# A minibinder for Yersinia pestis shikimate kinase 2

The target is shikimate kinase 2 from Yersinia pestis bv. Antiqua.

Target sequence: MTQTIFMVGARGAGKTTIGKALAQALGYRFVDTDLFMQQTSQMTVAEVVESEGWDGFRLRESMALQAVTAPKTVVATGGGAVLSSENRAFMRDHGRVIYLRASAAVLAKRLAEDPEEAQRPSLTGKPIVEEILDVLASREALYQDVAHHVLDGTQTPSLVVEQILQMLTGEMVK

Starting binder: SKEEEKLQELALELRKEINKVERKWRKKGKLAVFLFSPVEGEKTLVIMIGYKSETVTKKEFEKFVKEIVELAKKILPDYEFKVVT

Modelled complex:
Amino acid sequence: MTQTIFMVGARGAGKTTIGKALAQALGYRFVDTDLFMQQTSQMTVAEVVESEGWDGFRLRESMALQAVTAPKTVVATGGGAVLSSENRAFMRDHGRVIYLRASAAVLAKRLAEDPEEAQRPSLTGKPIVEEILDVLASREALYQDVAHHVLDGTQTPSLVVEQILQMLTGEMVK
Amino acid sequence: SKEEEKLQELALELRKEINKVERKWRKKGKLAVFLFSPVEGEKTLVIMIGYKSETVTKKEFEKFVKEIVELAKKILPDYEFKVVT
Repeated sequence: MTQTIFMVGARGAGKTTIGKALAQALGYRFVDTDLFMQQTSQMTVAEVVESEGWDGFRLRESMALQAVTAPKTVVATGGGAVLSSENRAFMRDHGRVIYLRASAAVLAKRLAEDPEEAQRPSLTGKPIVEEILDVLASREALYQDVAHHVLDGTQTPSLVVEQILQMLTGEMVK
Repeated sequence: SKEEEKLQELALELRKEINKVERKWRKKGKLAVFLFSPVEGEKTLVIMIGYKSETVTKKEFEKFVKEIVELAKKILPDYEFKVVT
């Protein structure tokens, strides 16, 4: 198996942690699209939004998604990448999409404990729990629609990786 | 290595100059952006350039692409460029 694997889901769902573990298990590269955008633009997410608006961020996000997509690569996408129908079609056309799902309570706890997530701009300016609820309410259908597989992101990374590997291998055995 | 350090230096110069072009267009209400990445083991740079079609016409986008490619050729004259739009 050499196709790209895309990790989608809300902030705090474990896309980076589980994506890195999955890449290590497969011998694949791991790329985070937000980090790639920062490295190639020399701007933080906050700086992109301030200078170019969310329009600029979404444009750069789509460009980053396309640029990092390659065989033998695990891609952790930003939580809002699924908002674009073009991004959803692209991911389904170019690889397997894994939705890491977690409850709002788990997401809120993880984000409160992760200082790197505190540096990202708020989508709505609301308290983090309210923002998470709004994101899940508005995006759950999109995450479900784009995903080939939906997994519980609250499990340990090793268990989630095993489940993903079984799903990917099962698809090839048929 | 010396070649890798030189490439990184020139890549930073290229990003800095292209950021100026992006800002110039943005001040006119035109959102067009780029990214680039080197191809490992080759003197080739992949340049991806995108735009917001609500504010940038295809003809304006083609002009933006030409400006970026000309700037890249000036800074990295020994490189080949593969432009992706």

All structures and outcomes here are computed predictions, untested by experiment.

## The binder's sheet and first helix

Q: What does L35F do in the binder's first strand?

A: It is inferior by the score. Leucine rests against target F36, M63 and A67, and the larger ring also reaches T40 and A64. These added contacts do not explain the decline.

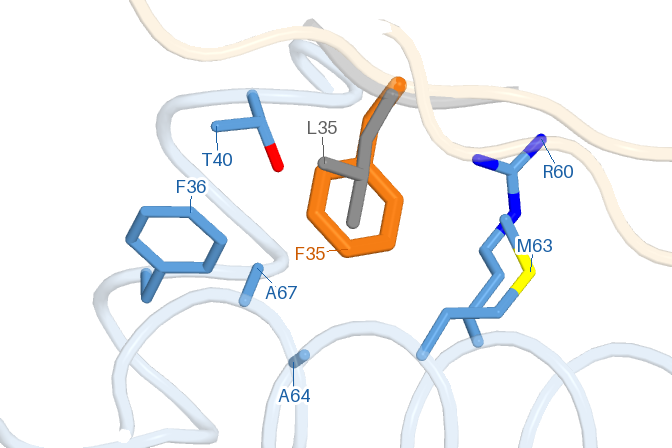
L35F beside target F36, T40, M63 and A67, with the old side chain gray, the new one orange and target residues blue. Throughout, dashed lines are the polar contacts of just the one model drawn; only those that persist from model to model count as bonds in the text.

Q: How does L12I/E22V/Y51K, spanning the first helix and second strand, fare?

A: This trial is also inferior to the start. Valine gives up the salt bridge from binder E22 to target R60, while positions 12 and 51 remain marginal. Binder R15 trades a hydrogen bond to target T40 for one to Q39, and binder R26 loses its salt bridge to target E52. The lost charge pairs may matter, but no mutation is isolated.

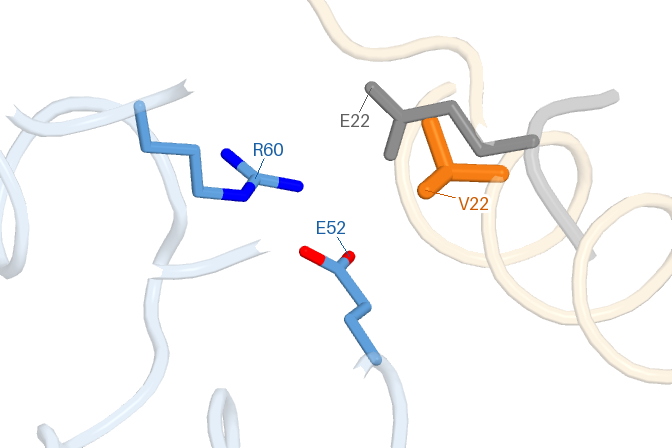
E22V beside target E52 and R60.

Q: What about M48R in the second strand?

A: It is superior by the score and joins the baseline. Methionine lies against target M63, Q66 and A67, and arginine keeps Q66 and A67. A long chain with a charged tip may suit this partly polar spot, though the contacts show no clear cause.

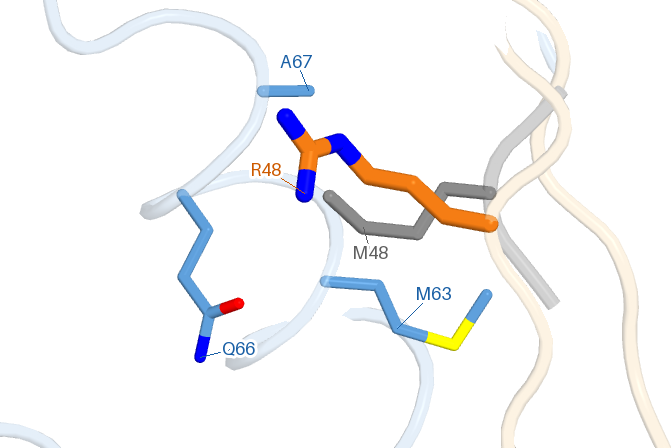
M48R beside target M63, Q66 and A67.

Q: What follows from R15N in the first helix?

A: The result is inferior to the baseline. Arginine hydrogen-bonds to the backbone of target T40 and lies along T40, S41 and Q42. Here the shorter asparagine retains only Q42, and binder L35 loses target A67. A new backbone hydrogen bond from binder F34 to target R60 apparently does not compensate.

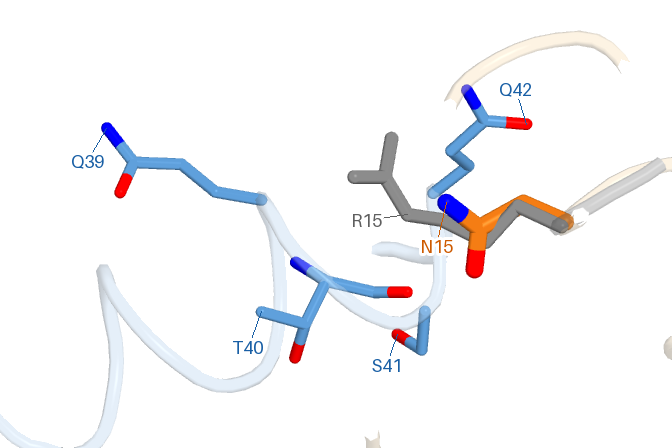
R15N beside target Q39, T40, S41 and Q42.

Q: And the combination R15N/E22I/F34A, across the first helix and first strand?

A: By the score it is superior, and all three mutations carry forward. This time N15 keeps the hydrogen bond to target T40. Isoleucine forfeits the salt bridge to target R60 but removes a negative charge beside target E52, which it now touches. Position 34 only grazes the target either way. Less repulsion may help, although the earlier set containing E22V removed that charge too, so the credit stays with the combination.

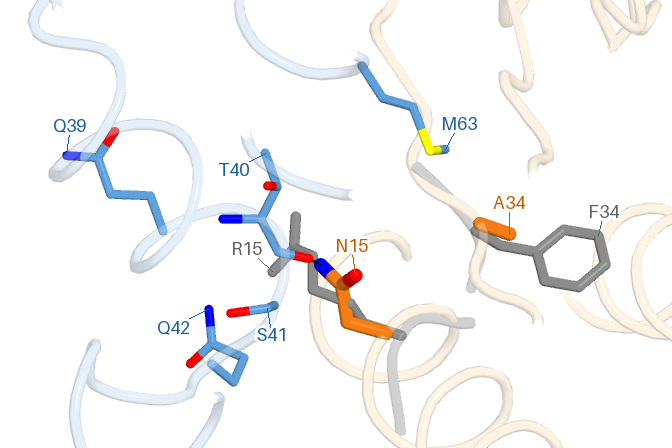
R15N and F34A with target T40, S41, Q42 and M63.

## The loop and the nonpolar patch

Q: What is the effect of L31A, in the loop before the first strand?

A: It is inferior by the score. Leucine covers target D55 and G56, whereas alanine only brushes D55 and L59. New polar contacts appear elsewhere, but seemingly cannot replace that packing.

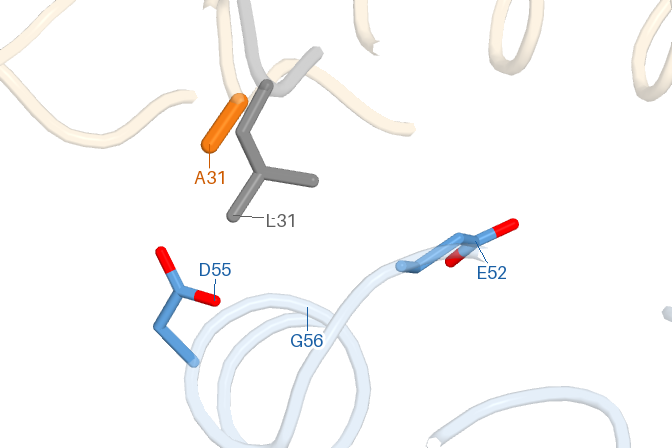
L31A beside target E52, D55 and G56.

Q: How does the first-strand pair L35F/F36T compare?

A: It is superior and becomes the baseline. Binder L35 by now touches only target M63, while F35 spans target F36, T40, M63 and A67. Binder position 36 hardly meets target T40 before or after, and binder L12 and K16 gain contacts with target Q42. The ring plausibly fills a largely nonpolar patch. Since L35F alone was inferior earlier, any benefit seems to depend on F36T or the intervening mutations.

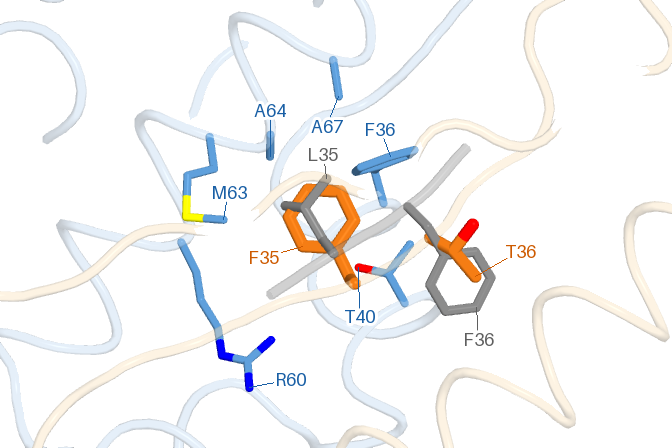
L35F/F36T beside target F36, T40, M63 and A67.

Q: What comes of L12H/S37Y/I49Y, in the first helix and both strands?

A: The score is about level, so the baseline stays. Histidine adds a side-chain hydrogen bond to target Q42, and Y37 keeps target F36 while reaching A67. Position 49 still only skims target M63. The extra contacts bring no evident gain in predicted binding.

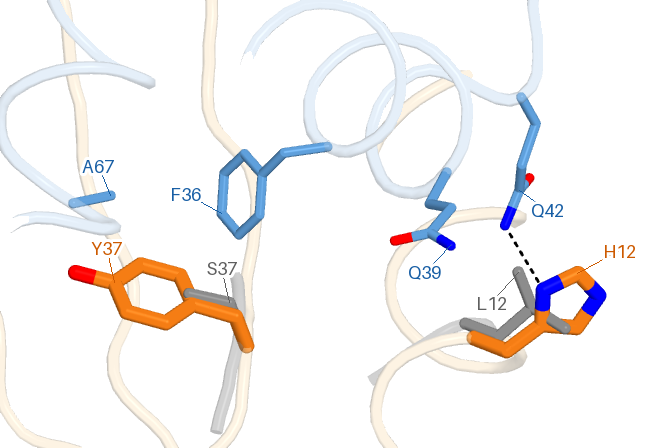
L12H and S37Y with target F36, Q39, Q42 and A67.

Q: What does F35M do in the first strand?

A: It is comparable by the score and is not kept. Methionine holds target F36 and M63, giving up T40 and A67 and picking up R60. A flexible nonpolar chain appears able to stand in for the ring.

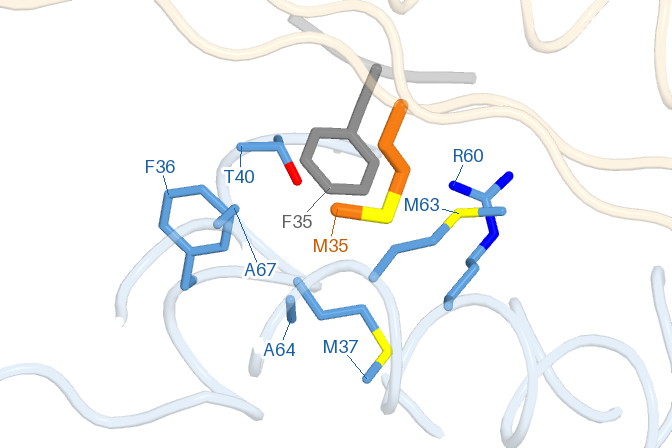
F35M beside target F36, T40, R60, M63 and A67.

Q: Where does L12M/K16L/V33L, in the first helix and first strand, rank?

A: It roughly ties with the baseline, which is retained. Valine sits against target L59, R60 and M63, and leucine extends that footprint to E52 and G56. Positions 12 and 16 still touch target Q42, though the backbone hydrogen bond from 12 disappears. Gains and losses may cancel.

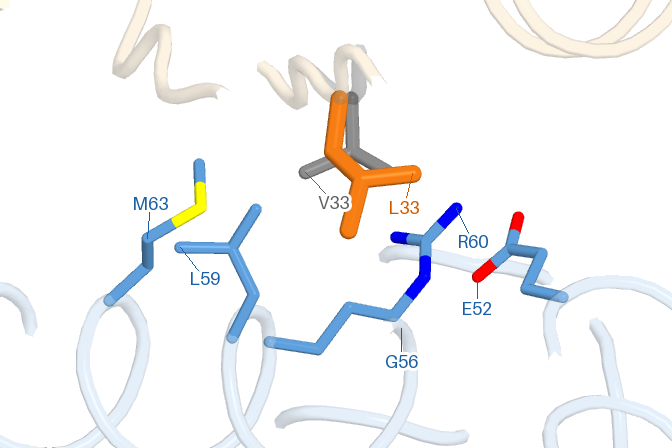
V33L beside target E52, G56, L59, R60 and M63.

Q: What about V33S on its own?

A: The score is essentially unchanged, and valine stays. The small, polar serine keeps target L59 and M63 but loses R60, which gains a hydrogen bond from binder N19. This strand position seems not to require a nonpolar side chain.

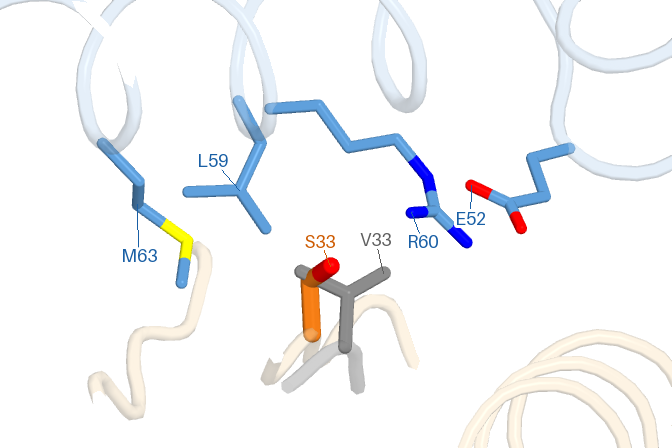
V33S beside target E52, L59, R60 and M63.

## The helix end and the two strands

Q: How does R26T/S37D, in the first helix and first strand, perform?

A: It is far inferior by the score. Arginine hydrogen-bonds to the backbones of target S51 and E52, whereas threonine makes no lasting contact. Aspartate exchanges packing against target F36 for a salt bridge to target R29. The binder shifts, and its L12 and K16 let go of target Q42. Either the lost anchor or the new charge pair could drive the move.

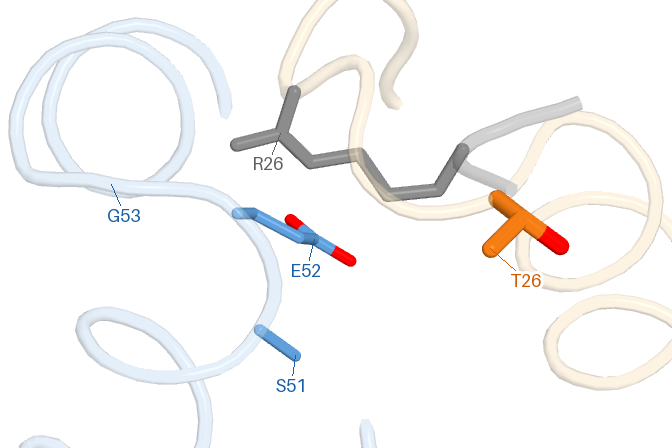
R26T beside target S51, E52 and G53.

Q: What happens with V33D/A34W/S37F along the first strand?

A: The design is inferior by a wide margin. In the baseline, V33 meets target L59, R60 and M63, A34 grazes R60, and S37 meets target F36. The variant cannot be placed reliably, so its contacts are unknown. A buried charge or crowding by the new rings could be responsible.

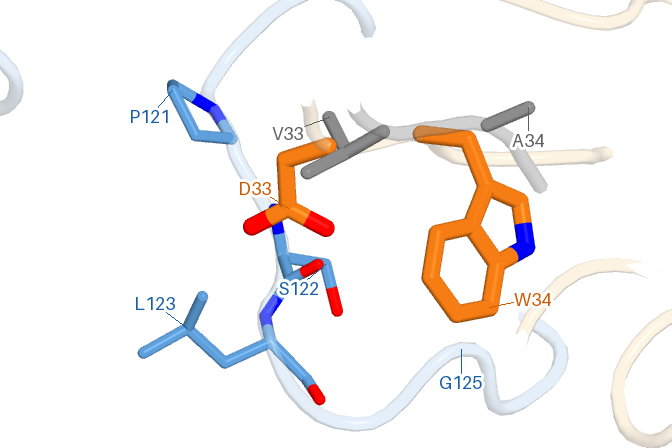
V33D and A34W with target P121, S122, L123 and G125, the old binder laid onto the new pose.

Q: What does V46A/R48G/G50P do in the second strand?

A: By the score it is greatly inferior, and its position on the target is too uncertain to assign contacts. Glycine removes the side chain that lies against target Q66 and A67. In the baseline, V46 has no consistent contact and G50 only skims target L59 and M63. Proline lacks the backbone NH used in strand pairing, so the sheet itself may suffer.

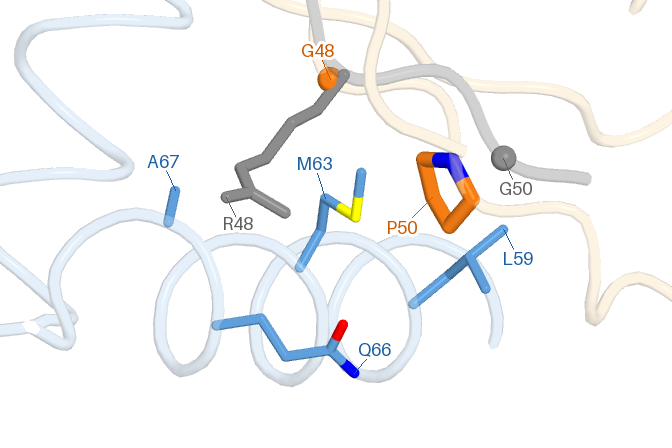
G50P and R48G with target L59, M63, Q66 and A67.

## The whole interface

The best design carries R15N/E22I/F34A/L35F/F36T/M48R. It is far superior to the start by the score, with a confidently predicted interface.

Its sequence: SKEEEKLQELALELNKEINKVIRKWRKKGKLAVAFTSPVEGEKTLVIRIGYKSETVTKKEFEKFVKEIVELAKKILPDYEFKVVT

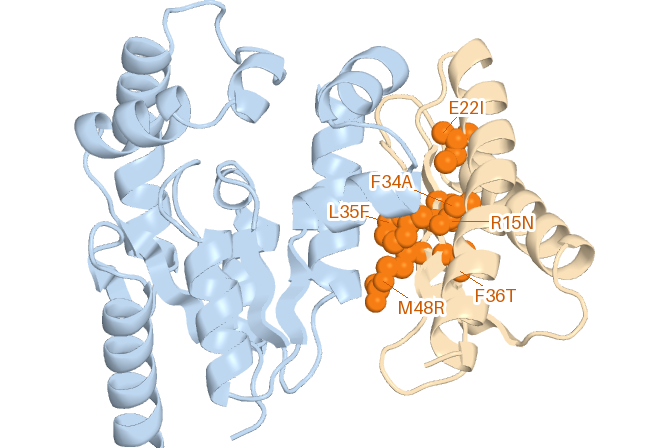
The final complex, with the target pale blue, the binder pale orange and side chains that differ from the start as orange spheres.

The predictions favor a binder sheet covering target F36, L59, M63 and A67. That means a large nonpolar residue at binder position 35 (phenylalanine or methionine, alongside T36), an uncharged one at 33 and arginine at 48. In the loop, leucine at 31 is preferred over alanine against target D55 and G56.

Along the helix, they favor R26 reaching the backbones of target S51 and E52, with binder L12, N15, K16 and N19 lining target T40 to Q42. N15 is favored only in combination, here with I22 and A34.

They disfavor combinations that shorten R26 while placing an acid at 37, put charge and bulky rings into the first strand, or bring glycine and proline into the second. Extra contacts alone do not ensure better predicted binding.